Antibody Fv substitutions against an HTH marR-type domain-containing protein

Target sequence: MANTMNDETTRQLPPSAKLVLKVLEHEGALTQKDIIERTRLSQRTTREALERLQEHDVIEKEMYIPDARQNLYGLADDGDE

Starting Fv, numbered sequentially along each chain: VH: QVQLVQSGGGLVKPGGSLRLSCAASGFTRGSPYSSWIRQAPGKGLEWVSDINNGGSKTEYADFVKGRLTISRDNVKNSMYLHMNSLRVEDTAVYYCARFGFKSIVWGQGTLVTVSA VL: EIVMTQSPGTLSLSPGETATLSCRASQMSGSNTVAWYQQRRGQAPRLLIYGDSIRFTDTPDRFRGSGSGTDFILTISRLEPEDFAVYYCQYTPSGTKTFGQGTKLEIK

All structures and binding changes here were predicted by a computational model, and none was measured.

The first mutant, heavy-chain p.Phe101His/p.Ser103Arg, gave a predicted loss. In CDR-H3, Phe101 had lain against target Ala29, Glu60, Glu62, Leu72 and Gly74, a mostly strand surface, whereas the smaller, more polar histidine only grazed Glu62. Arg103 did not replace the serine's hydrogen bond to target Asp80. The Fv shifted, and the salt bridges from heavy-chain Arg29 to target Asp78 and heavy-chain Lys102 to target Glu60 broke.

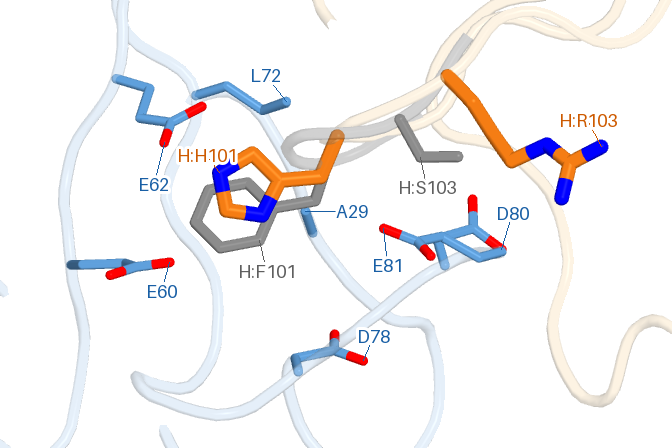
Heavy-chain p.Phe101His/p.Ser103Arg near target Glu62, Leu72 and Asp80, with old side chains gray, new ones orange and target residues blue. The close-ups each come from a single predicted structure, whose polar contacts are dashed; the discussion ignores those that don't recur across predictions.

Heavy-chain p.Asn53Ser/p.Phe101Tyr was predicted to be harmful. Ser53 in CDR-H2 hydrogen-bonded to Arg38 on a target helix, which the asparagine had only brushed. Tyr101 hydrogen-bonded to target Glu60 and kept Ala29, Glu62 and Leu72, but left Gly74. The cost of partly burying a hydroxyl may have offset the new bonds, though the contacts did not clearly explain the result.

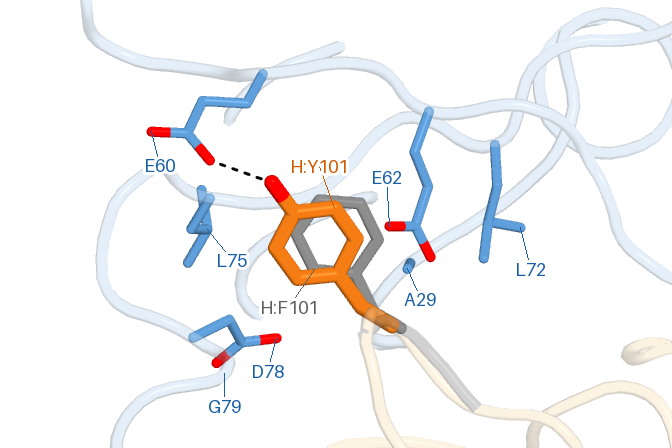
Heavy-chain p.Phe101Tyr with target Ala29, Glu60, Glu62 and Leu72.

A predicted loss followed heavy-chain p.Gly30His/p.Gly100Arg. His30 in CDR-H1 stayed as marginal to target Glu27 as the glycine had been, and Arg100 gave up faint contacts with target Glu62 and Leu72. The Fv moved, costing heavy-chain Arg29 its bonds to target Glu25 and Asp78, and heavy-chain Lys102 its backbone hydrogen bond to target Glu62. One or both glycines may have supplied space or backbone flexibility that these neighbors needed.

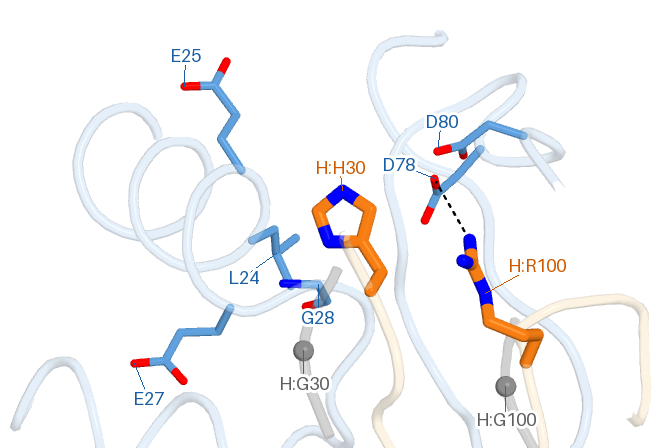
Heavy-chain p.Gly30His/p.Gly100Arg with target Glu25, Glu27 and Asp78.

Heavy-chain p.Ser103Thr with light-chain p.Phe56Tyr was predicted to be harmless but no help, so the parent sequence stayed. Thr103 dropped the hydrogen bond to target Asp80 and only skimmed Glu81, while Tyr56 in CDR-L2 covered target Ile65 as the phenylalanine had. Light-chain Pro93 also reached target Asp67. The bond to the target's acidic tail therefore looked dispensable.

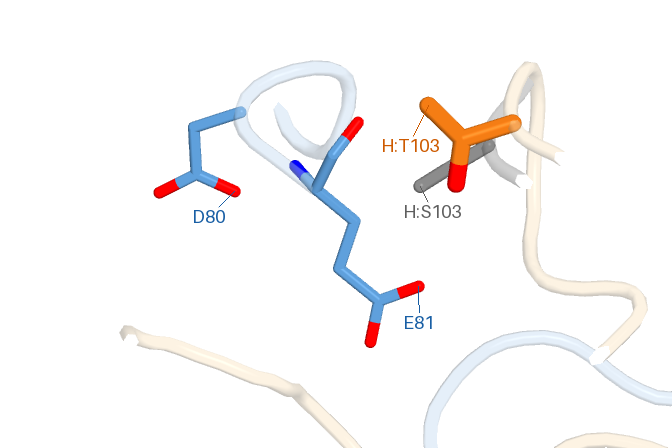
Heavy-chain p.Ser103Thr with target Asp80 and Glu81.

For heavy-chain p.Phe99Leu/p.Lys102Glu the outcome was a predicted loss. Phe99 had rested on target Ile65, and Lys102 had formed a salt bridge with target Glu60 and a backbone hydrogen bond with Glu62. The mutant could not be placed reliably, so its contacts were unknown. Repulsion between Glu102 and those glutamates was a plausible cause, as was removal of the aromatic ring.

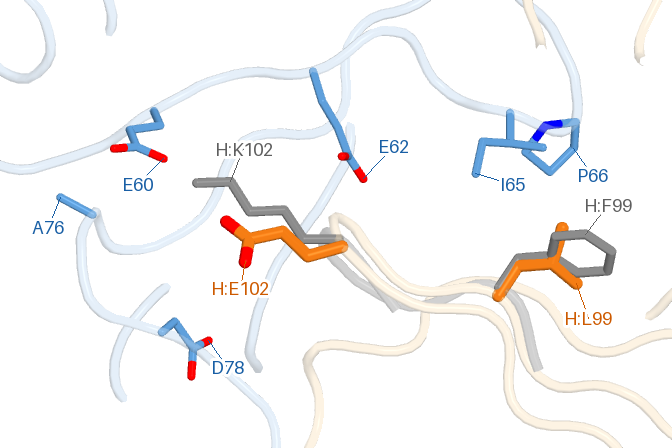
Heavy-chain p.Phe99Leu/p.Lys102Glu, laid onto the earlier design's pose, with target Glu60, Glu62 and Ile65.

Heavy-chain p.Gly54Asp with light-chain p.Ser94Pro produced a predicted gain and became the parent sequence. In CDR-L3, Ser94 had scarcely reached target Arg69, but Pro94 nestled against both Asp67 and Arg69, perhaps by presenting a rigid, nonpolar ring to that loop. Asp54 in CDR-H2 sat near the like-charged target Glu37, where glycine had made no contact, which offered no obvious benefit. Elsewhere, heavy-chain Arg29, Pro32 and Asn53 gained contacts with target Glu27, Leu72 and Asp34, respectively. Neither substitution could be credited alone.

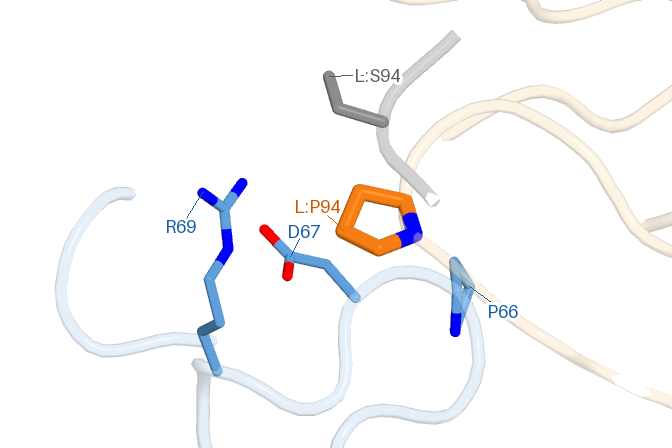
Light-chain p.Ser94Pro with target Pro66, Asp67 and Arg69.

Heavy-chain p.Pro32Ile/p.Phe101Leu brought a large predicted loss. Pro32 in CDR-H1 had shared target Ala29 and Leu72 with Phe101, but Ile32 made no lasting contact. Leu101 held those residues and Glu62 while losing Glu60, Tyr73 and Gly74. The Fv shifted and heavy-chain Lys102 lost its backbone hydrogen bond. Since both replacements were hydrophobic, shape probably mattered beyond hydrophobicity.

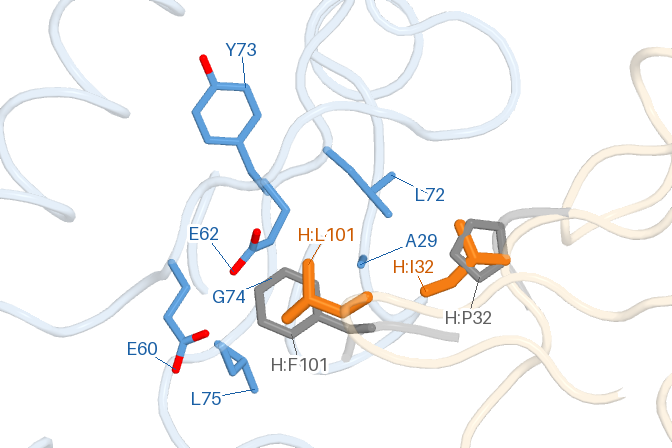
Heavy-chain p.Pro32Ile/p.Phe101Leu with target Ala29, Leu72, Tyr73 and Gly74.

Heavy-chain p.Phe101Leu with light-chain p.Gly95Leu was predicted to be harmful. Leu101 reached target Lys61 but left Ala29 and Tyr73, and the backbone hydrogen bond from heavy-chain Lys102 to target Glu62 vanished again. Light-chain position 95 stayed off the target with either residue. This pointed toward removal of the flat phenyl ring, although an indirect effect on CDR-L3 remained possible.

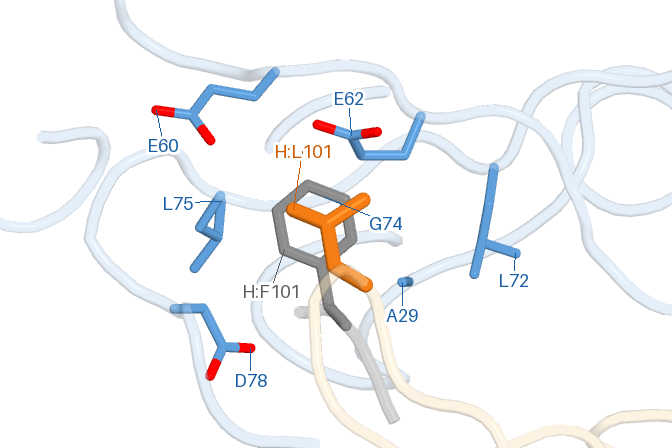
Heavy-chain p.Phe101Leu with target Ala29, Glu60, Glu62 and Leu72.

The predicted loss for heavy-chain p.Gly100Ala/p.Phe101Leu was large. Ala100 lacked the glycine's slight contacts with target Glu62, Leu72 and Glu81, and Leu101 retained only Glu62, Leu72 and Gly74. Heavy-chain Lys102 once more lost its backbone hydrogen bond. The drop exceeded that of the preceding Leu101 mutant, hinting that even a methyl group at position 100 disturbed CDR-H3.

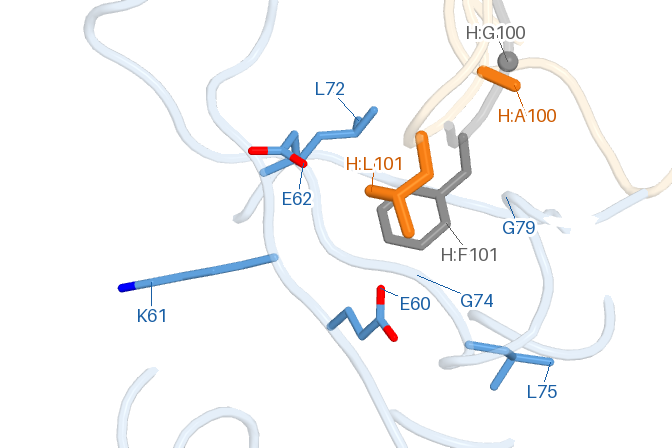
Heavy-chain p.Gly100Ala/p.Phe101Leu with target Glu62, Leu72 and Gly74.

Heavy-chain p.Phe101Tyr with light-chain p.Lys97Leu was predicted to be very harmful. Tyr101 hydrogen-bonded to target Glu60 and extended to Asp78 and Gly79, but left Tyr73. In CDR-L3, Lys97 had been at the fringe of target Pro66, and Leu97 was similarly loose against Ile65 and Pro66. Heavy-chain Pro32 came off target Leu72, and light-chain Asn32 off target Met63. These modest changes did not fully account for the size of the loss.

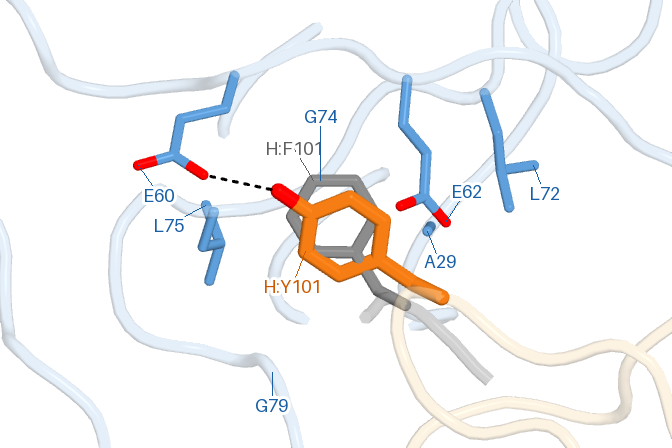
Heavy-chain p.Phe101Tyr with target Ala29, Glu60, Leu72 and Gly79.

Heavy-chain p.Lys102His with light-chain p.Tyr50Thr was predicted to be neutral and was not carried forward. His102 exchanged the salt bridge for hydrogen bonds to target Glu60 and Glu62 and preserved the backbone bond. The short Thr50, in the framework, hardly reached target Met63 and Ile65, which the tyrosine had covered. Position 102 apparently could manage with a hydrogen-bond donor, though a gain there might have masked a loss at position 50.

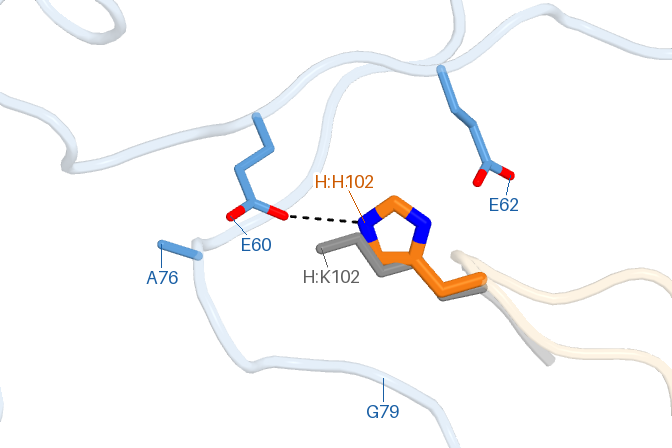
Heavy-chain p.Lys102His with target Glu60 and Glu62.

A large predicted loss came with heavy-chain p.Arg29Val and light-chain p.Gly95Arg. Arg29 in CDR-H1 had hydrogen-bonded to the backbone of target Glu25, lain along Glu27 and Gly28, and paired with Asp78. Valine, short and uncharged, merely brushed target His26 and Glu27. Arg95, like the glycine, found no partner, so the missing heavy-chain arginine was the likelier cause.

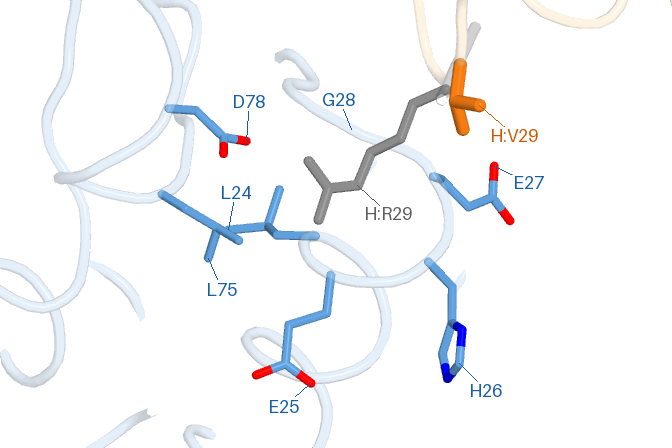
Heavy-chain p.Arg29Val with target Glu25, His26, Glu27 and Asp78.

Heavy-chain p.Tyr33Glu/p.Phe101His was predicted to be strongly harmful. Glu33 in CDR-H1 kept the tyrosine's contact with target Pro66 and added a hydrogen bond to Tyr64, but brought negative charge to an acidic target. His101 lost target Glu60 and Tyr73, while heavy-chain Pro32 left target Leu72 and heavy-chain Lys102 lost its backbone hydrogen bond. Polar contacts seemed a poor exchange for the larger aromatic surfaces.

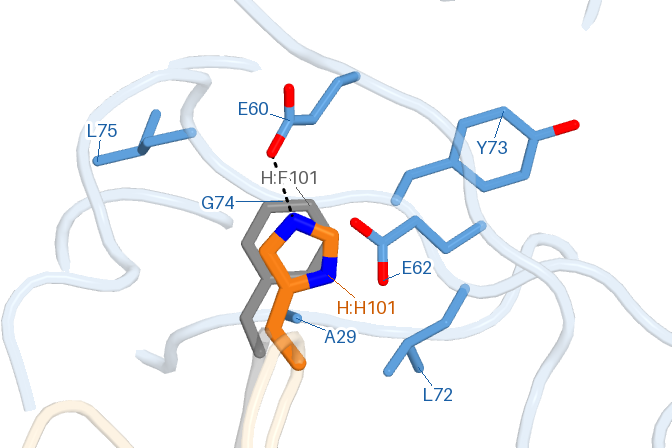
Heavy-chain p.Phe101His with target Ala29, Glu60, Leu72 and Tyr73.

Heavy-chain p.Phe27Val with light-chain p.Thr33Asn was predicted to be helpful and became the parent sequence. Val27 in CDR-H1 gave up the phenylalanine's faint contact with target Glu81. Asn33 in CDR-L1 just reached target Ala68, where the threonine had no stable contact in the previous parent sequence. Such peripheral changes did not explain the gain, which may have come from how the loops were held.

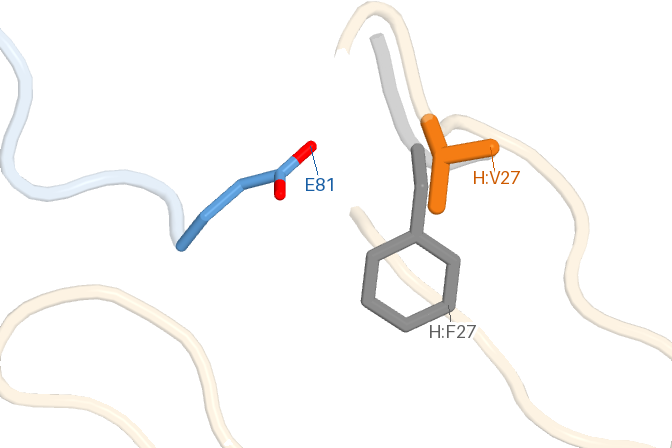
Heavy-chain p.Phe27Val with target Glu81.

Heavy-chain p.Arg29Tyr/p.Tyr33Asn led to a large predicted loss. Tyr29 hydrogen-bonded to the backbone of target Leu24 instead of Glu25 and lay against Gly28, Leu75 and Asp78, but could form no salt bridge. Asn33 hydrogen-bonded to target Tyr64 in place of the tyrosine's broad contact with Tyr64, Ile65 and Pro66. Heavy-chain Gly30 lost its backbone hydrogen bond to target Glu27, and heavy-chain Pro32 left target Leu72. A new salt bridge from heavy-chain Asp54 to target Arg38 apparently could not compensate for the disrupted CDR-H1.

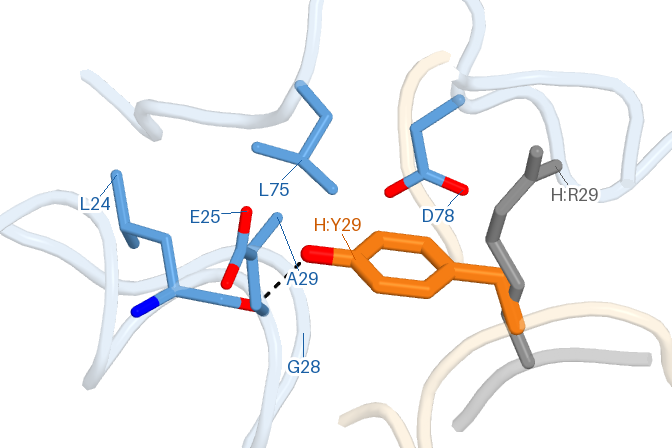
Heavy-chain p.Arg29Tyr, with the old binder laid onto the new pose, near target Leu24, Glu25, Leu75 and Asp78.

The best design carried heavy-chain p.Phe27Val/p.Gly54Asp and light-chain p.Thr33Asn/p.Ser94Pro. It showed a large predicted gain over the starting Fv, with an interface modelled at moderate confidence.

Final Fv: VH: QVQLVQSGGGLVKPGGSLRLSCAASGVTRGSPYSSWIRQAPGKGLEWVSDINNDGSKTEYADFVKGRLTISRDNVKNSMYLHMNSLRVEDTAVYYCARFGFKSIVWGQGTLVTVSA VL: EIVMTQSPGTLSLSPGETATLSCRASQMSGSNNVAWYQQRRGQAPRLLIYGDSIRFTDTPDRFRGSGSGTDFILTISRLEPEDFAVYYCQYTPPGTKTFGQGTKLEIK

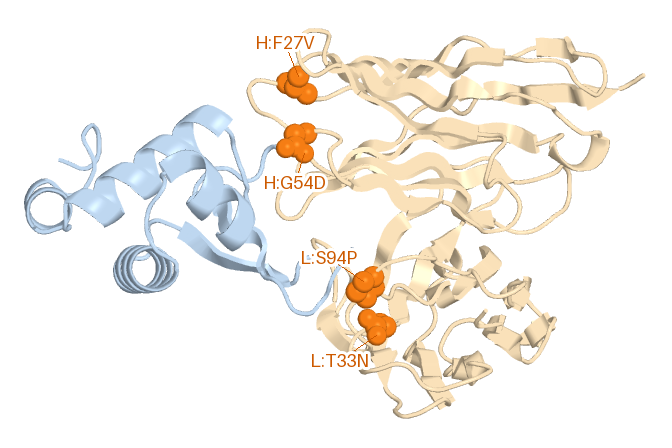
The final complex, with the target pale blue, the binder pale orange and side chains that differ from the start as orange spheres.

The predictions favored phenylalanine at heavy-chain 101, spread over target Ala29, Glu60 to Glu62 and Leu72 to Gly74, with heavy-chain Pro32 sharing Leu72. They favored arginine at heavy-chain 29, linking the target's Glu25 backbone to Asp78, and a donor such as lysine or histidine at heavy-chain 102, facing target Glu60 and Glu62. Aromatic rings at heavy-chain 33 and 99 and light-chain 50 covered the target's Met63 to Pro66 stretch, although the light-chain ring appeared less essential. Light-chain Pro94 against target Asp67 was part of one improvement.

The predictions disfavored histidine, leucine or tyrosine at heavy-chain 101, uncharged replacements at 29, small polar residues at 33, glutamate at 102, and side chains in place of the glycines at 30 and 100. Because substitutions came in pairs, each preference was an inference. Overall, the modelled gains came at the edges of the interface, and new hydrogen bonds did not rescue mutants that disturbed its center.